Researcher: The target is pantothenate synthetase from Chloroflexota, possibly one domain of it: MRMLLRAIIPTDAGNARFKDGSMKEALDSVLGDMNPEAVYFYLENGRRACIMIFEMNDVSQLPAAVEPWFLSMGADVTLVPVMNGEDFEKAGPSLGATIQKYQKYM

The starting antibody Fv, numbered sequentially along its heavy chain (HC) and light chain (LC), is: VH: QVQLQQPGAELVKPGASVKLSCKASGYTLTSSSMHWVKQRPGRGLEWIGRISPKLGNIAYNEKFKSKATLTVDKPSSTAYMALSSLTSADSAVYYCARYKMTLFGIDPYWGQGTTLTVSS VL: QAVVTQESALTTSPGETVTLTCRSSTGAVTDGHHVNWVQEKPDHLFTGLIGGTSYRQPGVPARFSGSLIGDKAALTITGGQTEDEAIYFCALRFGSLWVFGGGTKLTVL

The two are predicted to dock like this:
Amino acid sequence: MRMLLRAIIPTDAGNARFKDGSMKEALDSVLGDMNPEAVYFYLENGRRACIMIFEMNDVSQLPAAVEPWFLSMGADVTLVPVMNGEDFEKAGPSLGATIQKYQKYM
Amino acid sequence: QVQLQQPGAELVKPGASVKLSCKASGYTLTSSSMHWVKQRPGRGLEWIGRISPKLGNIAYNEKFKSKATLTVDKPSSTAYMALSSLTSADSAVYYCARYKMTLFGIDPYWGQGTTLTVSS
Amino acid sequence: QAVVTQESALTTSPGETVTLTCRSSTGAVTDGHHVNWVQEKPDHLFTGLIGGTSYRQPGVPARFSGSLIGDKAALTITGGQTEDEAIYFCALRFGSLWVFGGGTKLTVL
Repeated sequence: MRMLLRAIIPTDAGNARFKDGSMKEALDSVLGDMNPEAVYFYLENGRRACIMIFEMNDVSQLPAAVEPWFLSMGADVTLVPVMNGEDFEKAGPSLGATIQKYQKYM
Repeated sequence: QVQLQQPGAELVKPGASVKLSCKASGYTLTSSSMHWVKQRPGRGLEWIGRISPKLGNIAYNEKFKSKATLTVDKPSSTAYMALSSLTSADSAVYYCARYKMTLFGIDPYWGQGTTLTVSS
Repeated sequence: QAVVTQESALTTSPGETVTLTCRSSTGAVTDGHHVNWVQEKPDHLFTGLIGGTSYRQPGVPARFSGSLIGDKAALTITGGQTEDEAIYFCALRFGSLWVFGGGTKLTVL
């Protein structure tokens, strides 16, 4: 199942990782553990942020996905299922059937 | 220094099973995905599967799903691929390859391969 | 099931620039396919050249470069040399799965 993880890193924790020189090592470790499809770094409300797209095949994988961010960065984590274009195309029949069934309430 | 040690050759009889080893050193085995690749003369490379670190995800090429089983022994830092019900079509060179994802991309490192001969 | 296609053979000369391509049956190749290029030399010697679309591996000569051109991944050898005669494979990631191309045999005459 394709997932989006968003990590918002507190300024003090991010500064500490840069100051002690461990930021790259921590990020490389998380990337190696999760093997994500895509990674982006950006600013959100003035804080360092990371978005990752990765595969989670079972709900028991949830701690292994989020705890590295909690423990290494003290991050606020959002985790949601997402679709790419191919996934959206596969959803077409189900979407069409759903629209047909429920459009009477519009 | 990254090293992936594979036995140079294995000779087995048809119908038997074999467990090919890939001993990793110079990095933590669970910090990167381990891939297995089959090469027969003139047939190019066939991806067999990978075993992902920490999350424990294993992915197989459907062609090999009933043939190959990937495992890792963390204490010995060794990845394994078991091949079952061997035939002459399984005679090939088999590589382990570490694929490490980093901020800059993918950092592959290949073992030297094991030549498997299936012969009566 | 995805099929990854490469030129079966290409011929070049020392000092010339040659471009190898890698096409996906599923559509355009993107950074999300985690393109990687490996070189096979005699005696089953495999060397990773490019990991990700354009990241040259440490120790790989600067004449090797990776890119996306149109809907394909590309490996460009700028000013090819006789020792570049080899078989070149691309591999693409599709979710949890990987697919190798058929390989391109590069001859340098």

Modeller: All structures and binding outcomes here are predicted from models of the complex, not measured.

Researcher: What does HC N57Y+T102Q do?

Modeller: Predicted affinity falls sharply. In the starting design, HC Asn57 in CDR-H2 hydrogen-bonds to target Asn57 and Gln61, while HC Thr102 in CDR-H3 grazes target Asp28 and Leu31. Tyrosine may be too bulky to replace those bonds, but the variant cannot be placed reliably, and either substitution could be responsible. The starting design remains the template, the best so far.

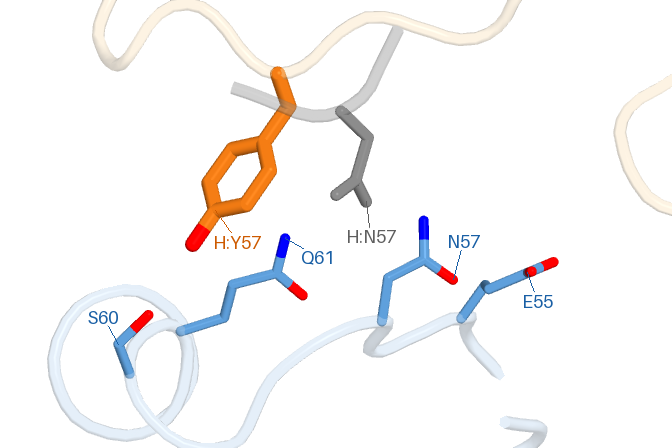
HC N57Y near target Asn57 and Gln61, with the old side chain gray, the new one orange and target residues blue. Each close-up shows one of several predicted models, with close polar atoms joined by dashes; only those that persist from model to model count as bonds in the text.

Researcher: And LC G32F+R93D?

Modeller: This scores far below the template. LC Arg93 in CDR-L3 hydrogen-bonds to the backbone of target Asn35 and Pro36 and rests against Glu37, which LC Gly32 in CDR-L1 just reaches. The new contacts are uncertain, but aspartate cannot donate those bonds and would plausibly repel the glutamate.

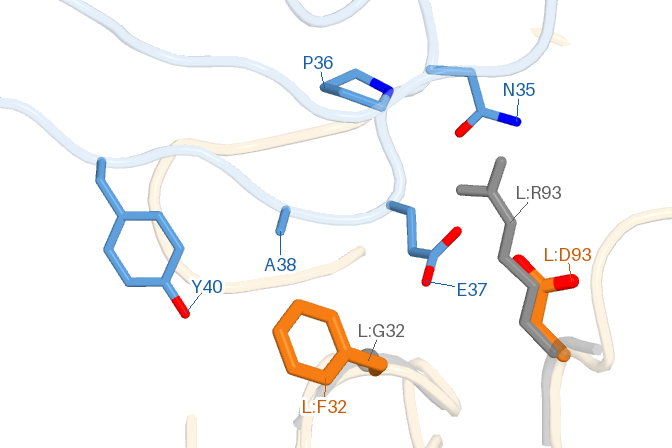
LC G32F+R93D beside target Asn35, Pro36 and Glu37.

Researcher: How does HC N57L + LC H34V fare?

Modeller: Predicted affinity falls steeply, and no dependable binding arrangement emerges. LC His34 in CDR-L1 lies against target Glu37 and hydrogen-bonds to its backbone. Hydrocarbon side chains can reproduce neither that bond nor those of HC Asn57, so lost polar contacts are a likely cause.

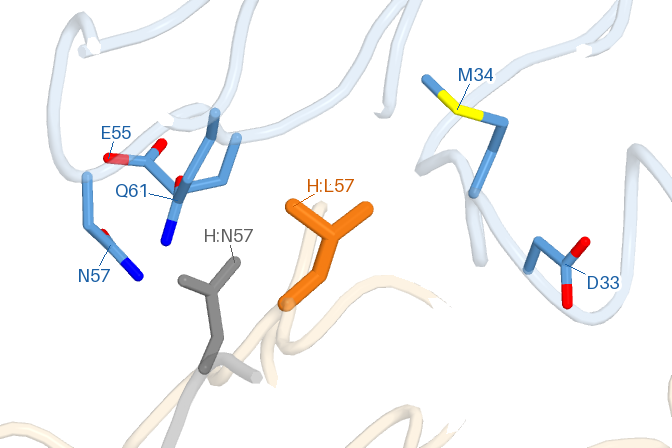
HC N57L with target Glu55, Asn57 and Gln61.

Researcher: What about HC S52R + LC R93I?

Modeller: It scores far below the template, with its placement unresolved. Isoleucine cannot make the bonds from LC Arg93 to the target backbone. HC Ser52 in CDR-H2 only brushes target Asn35, and a long arginine may not fit there.

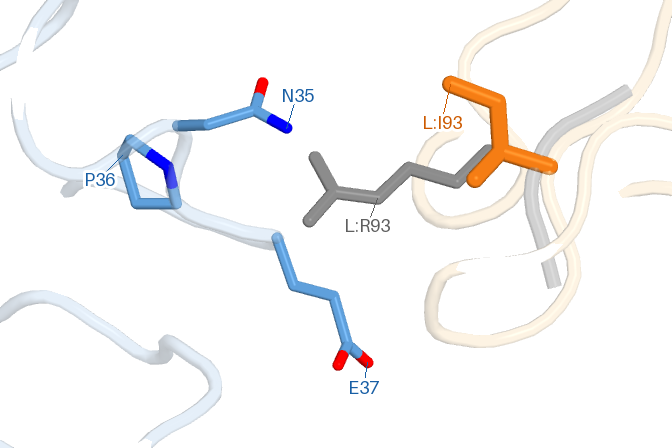
LC R93I next to target Asn35, Pro36 and Glu37.

Researcher: What happens with HC K54A+T102I?

Modeller: Predicted affinity rises, and this becomes the template. HC Ala54 in CDR-H2 sits against target Asp33, as the lysine did. HC Ile102 packs against target Asp28, which threonine hardly reached. HC Met101 gains a main-chain hydrogen bond with target Gly32, although HC Leu103 loses target Leu27. CDR-H3 may be seating better along the helix, but the two substitutions' effects cannot be separated.

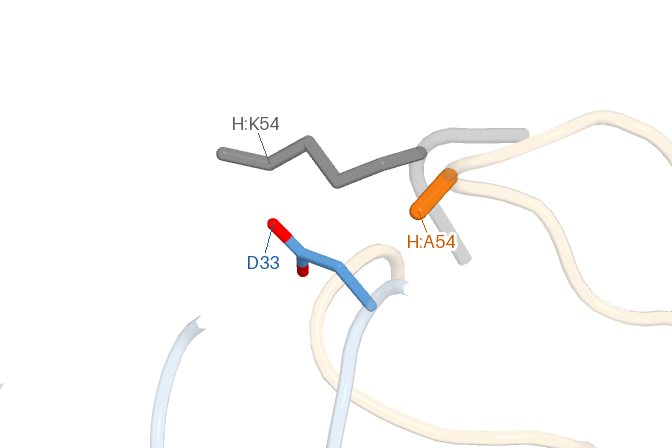
HC K54A beside target Asp33.

Researcher: And HC S52R+L103F?

Modeller: The variant scores far below the new template. HC Leu103 in CDR-H3 nestles against target Leu31 and Phe41, with its backbone bonded to Asp28. Phenylalanine may overfill that hydrophobic patch, or the arginine may crowd target Asn35. Without a trustworthy structure, both are guesses.

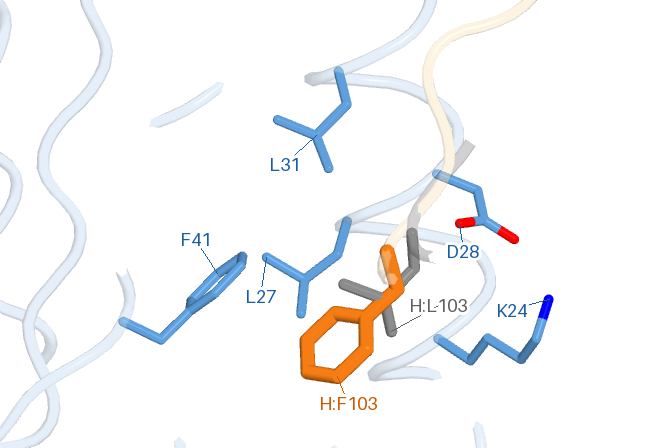
HC L103F among target Asp28, Leu31 and Phe41.

Researcher: How about HC S31E+L55V?

Modeller: Predicted affinity is essentially unchanged, so the template stays. HC Glu31 in CDR-H1 remains peripheral, like the serine. In CDR-H2, HC Leu55 contacts target Phe54, Ala64 and Ala65, whereas valine meets Met34 and Gln61. The backbone bond to target Gln61 passes to HC Gly56. HC Asn57 loses its hydrogen bonds to target Asn57 and Gln61 while HC Ile58 gains a backbone bond to target Asn57, so the changes may cancel.

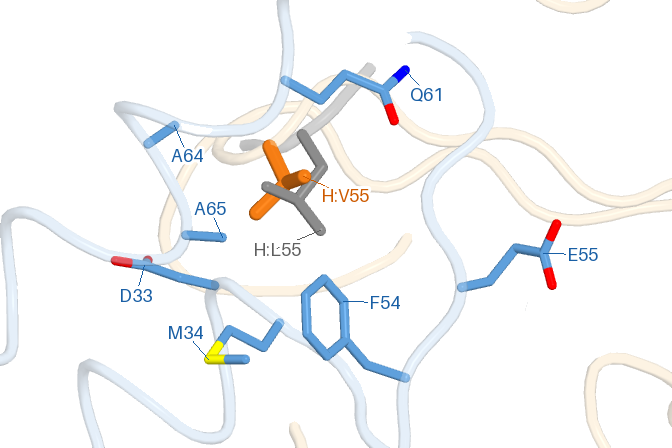
HC L55V with target Met34, Phe54, Gln61 and Ala64.

Researcher: What comes of HC R50L+M101V?

Modeller: It scores above the template, and both substitutions carry forward. HC Arg50 in CDR-H2 skims target Asn35, while leucine makes no lasting contact. HC Val101 keeps methionine's packing against target Leu31, Asn35 and Pro36 and its backbone bond with Gly32. HC Leu103 loses target Leu31, so the contacts do not explain the gain.

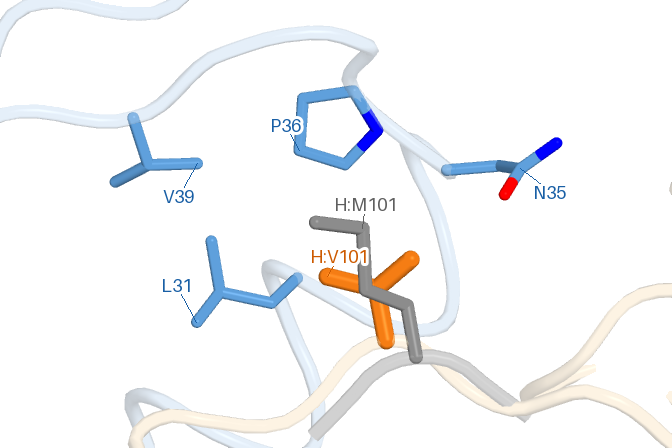
HC M101V near target Leu31, Asn35 and Pro36.

Researcher: And HC L50R+L55I?

Modeller: Predicted affinity falls, and neither is kept. The restored HC Arg50 makes only glancing contact with target Asn35 and Glu55. HC Ile55 packs against more of the target than leucine, adding Asp33 and Gln61, and neighbouring backbone bonds form, but HC Asn57 loses its bonds to target Asn57 and Gln61. That loss may matter, as may an arginine lacking a firm partner.

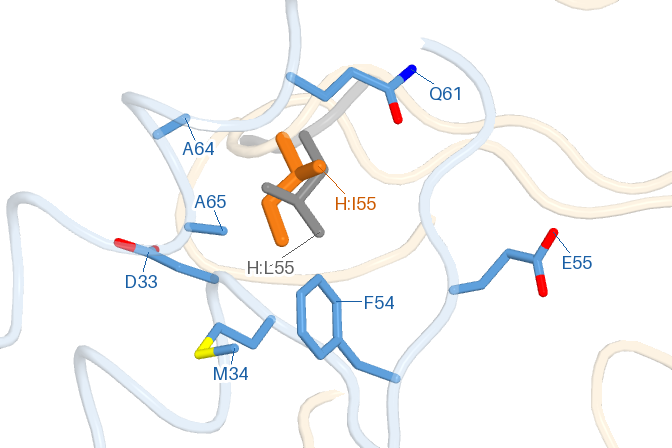
HC L55I alongside target Asp33, Met34, Phe54 and Gln61.

Researcher: How does HC L55F+G56P compare?

Modeller: It scores far below the template and is dropped. HC Phe55 keeps leucine's packing partners and adds target Met56 and Gln61. HC Gly56 only grazes target Gln61, whereas proline takes over the backbone bond to it. HC Ser33 gains a bond to target Asn35, but HC Asn57 loses its bonds to target Glu55 and Gln61. A bulky ring beside a rigid proline may distort CDR-H2.

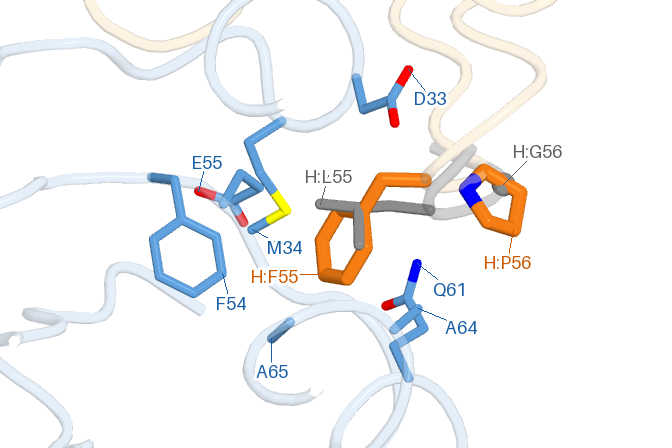
HC L55F+G56P near target Met34, Phe54, Glu55 and Gln61.

Researcher: What does HC S33A+L55I+P108H give?

Modeller: This scores above the template and replaces it. HC Ile55 keeps target Met34, Phe54 and the backbone bond to Gln61, but gives up Ala64 and Ala65. HC Gly56 gains a bond to target Gln61, and HC Asn57 now bonds to the backbone of target Asn57 instead of its side chain. HC Ala33 in CDR-H1 stays marginal, and HC position 108 in CDR-H3 has no stable contact before or after. Since isoleucine is tolerated here, HC Arg50 looks the likelier problem in HC L50R+L55I, though nothing isolates it.

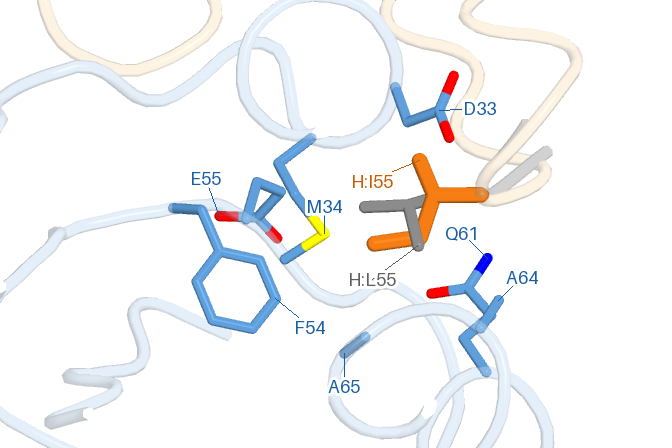
HC L55I with target Met34, Phe54 and Gln61.

Researcher: What about HC V101M + LC S96T?

Modeller: It scores about level with the template, which stays. Methionine makes the same contacts as valine, suggesting that either suits HC position 101. In CDR-L3, LC Thr96 leans on target Glu55, which serine only skirted, while HC Lys100 loses target Gly32.

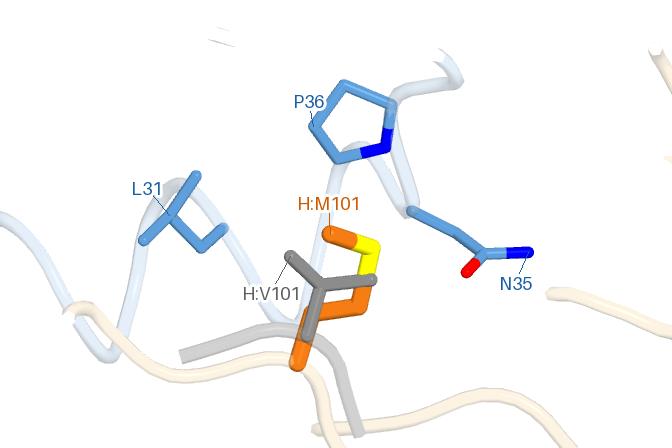
HC V101M beside target Leu31, Asn35 and Pro36.

Researcher: And HC L103A + LC R93Y?

Modeller: Predicted affinity falls. HC Ala103 keeps target Phe41 and the backbone bond to Asp28, but no longer reaches Leu27. LC Tyr93 hydrogen-bonds to target Glu37 in place of arginine's bonds to the Asn35 and Pro36 backbone. HC Asn57 also loses bonds, and new ones elsewhere apparently fail to compensate.

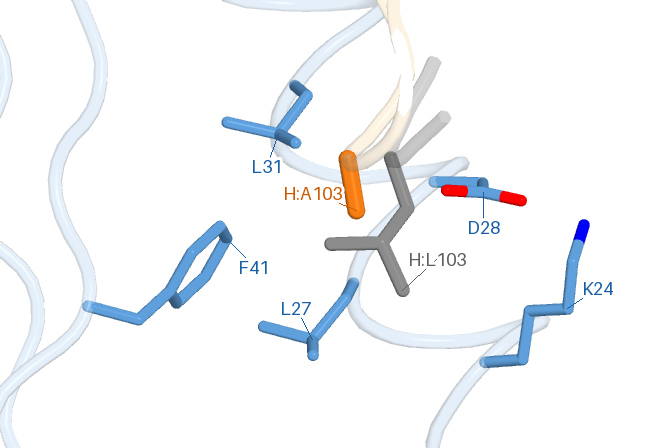
HC L103A among target Leu27, Asp28 and Phe41.

Researcher: How does HC F104E + LC S96N do?

Modeller: Predicted affinity rises, making this the template. HC Phe104 in CDR-H3 lies against target Lys24, whereas glutamate forms a salt bridge with that lysine, despite the nearby negative charge of target Asp28. LC Asn96 settles against target Glu55, and HC Leu103 regains target Lys24 and Leu31. Charge pairing plausibly helps, but the gain belongs to both substitutions together.

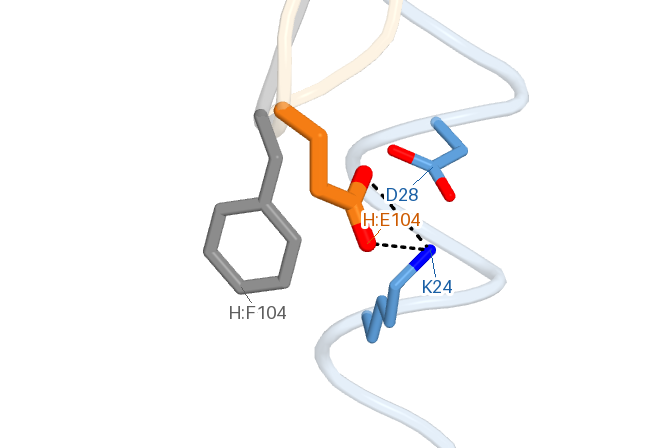
HC F104E with target Lys24 and Asp28.

Researcher: What does HC S31Y+A33Q do?

Modeller: It scores far below the template. HC Tyr31 scarcely meets target Asp33, while HC Gln33 turns alanine's faint contact with target Asn35 into packing and a hydrogen bond. However, HC Asn57 loses packing against target Glu55, and HC Ile58 its backbone bond to target Asn57. Extra bulk in CDR-H1 may displace CDR-H2.

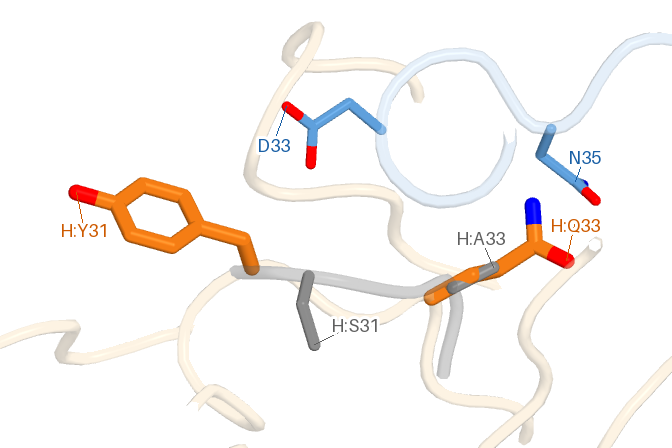
HC S31Y+A33Q near target Asp33 and Asn35.

Researcher: And HC G56F + LC R93K?

Modeller: There is a large fall in predicted affinity. HC Phe56 retains glycine's backbone bond to target Gln61 and adds packing there. LC Lys93 keeps the positive charge but loses the bonds to target Asn35 and Pro36, and LC His34 and Asn96 lose packing too. This suggests that arginine's branched hydrogen-bonding group matters beyond its charge, though the phenylalanine may share the blame.

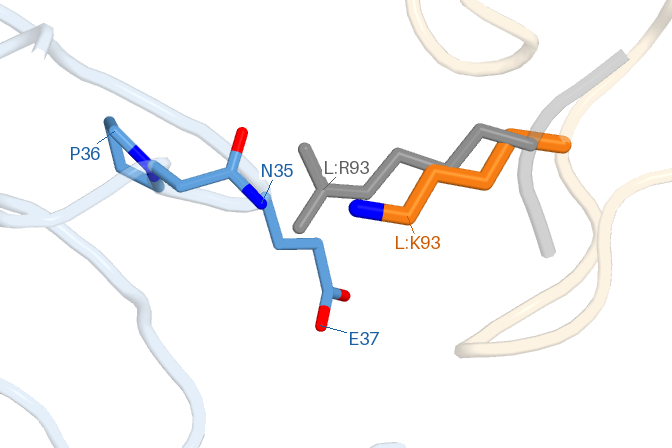
LC R93K beside target Asn35, Pro36 and Glu37.

Researcher: What about HC I58V + LC G95V?

Modeller: The variant scores below the template. HC Val58 in CDR-H2 preserves the backbone bond to target Asn57. LC Val95 in CDR-L3 grazes target Arg2 and Glu37, as glycine did, plus Asn84, and LC Asn96 gains a hydrogen bond to target Glu55. These contacts leave the decline unexplained.

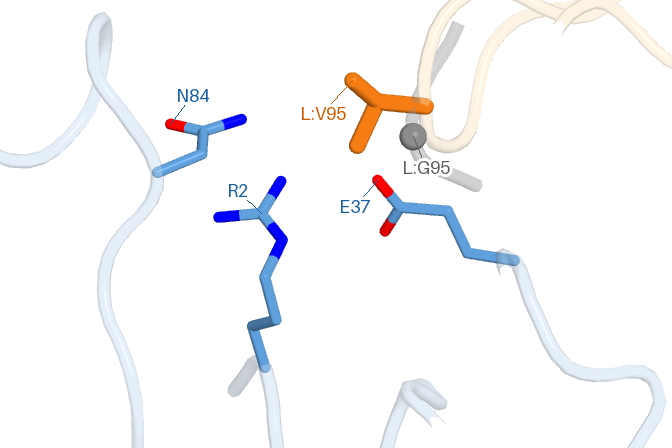
LC G95V with target Arg2, Glu37 and Asn84.

Researcher: Which design is best overall?

Modeller: The template carrying HC S33A+R50L+K54A+L55I+M101V+T102I+F104E+P108H and LC S96N. It scores far above the start, with a confidently predicted interface. Its sequence is: VH: QVQLQQPGAELVKPGASVKLSCKASGYTLTSSAMHWVKQRPGRGLEWIGLISPAIGNIAYNEKFKSKATLTVDKPSSTAYMALSSLTSADSAVYYCARYKVILEGIDHYWGQGTTLTVSS VL: QAVVTQESALTTSPGETVTLTCRSSTGAVTDGHHVNWVQEKPDHLFTGLIGGTSYRQPGVPARFSGSLIGDKAALTITGGQTEDEAIYFCALRFGNLWVFGGGTKLTVL

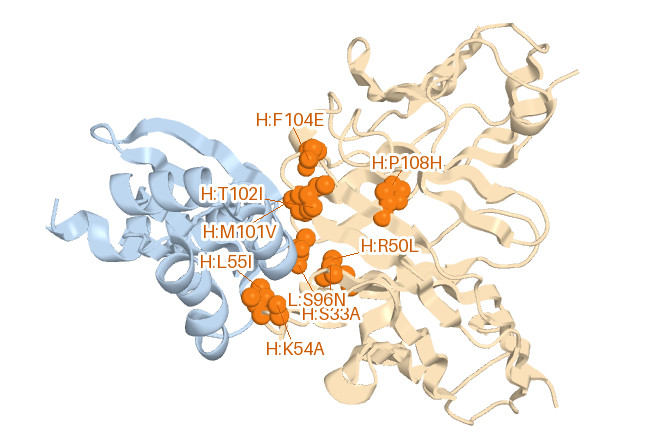
The final complex, with the target pale blue, the binder pale orange and side chains that differ from the start as orange spheres.

Researcher: What does this target want from a binder?

Modeller: The predictions favor aliphatic side chains at HC 101 to 103, along the target helix bearing Asp28 and Leu31: valine or methionine, then isoleucine, then a leucine reaching target Phe41. Beside them, HC Glu104 pairs with target Lys24.

In CDR-H2, they favor a medium aliphatic residue at HC 55, glycine at 56 and asparagine at 57, with the loop hydrogen-bonding to target Glu55, Asn57 and Gln61. LC Arg93 and His34 bond to the target backbone from Asn35 to Glu37.

They disfavor variants that replace LC Arg93, HC Asn57 or HC Leu103, or add bulk at HC 33, 52 or 56. Because substitutions always come in combination, each preference for a single position is an inference.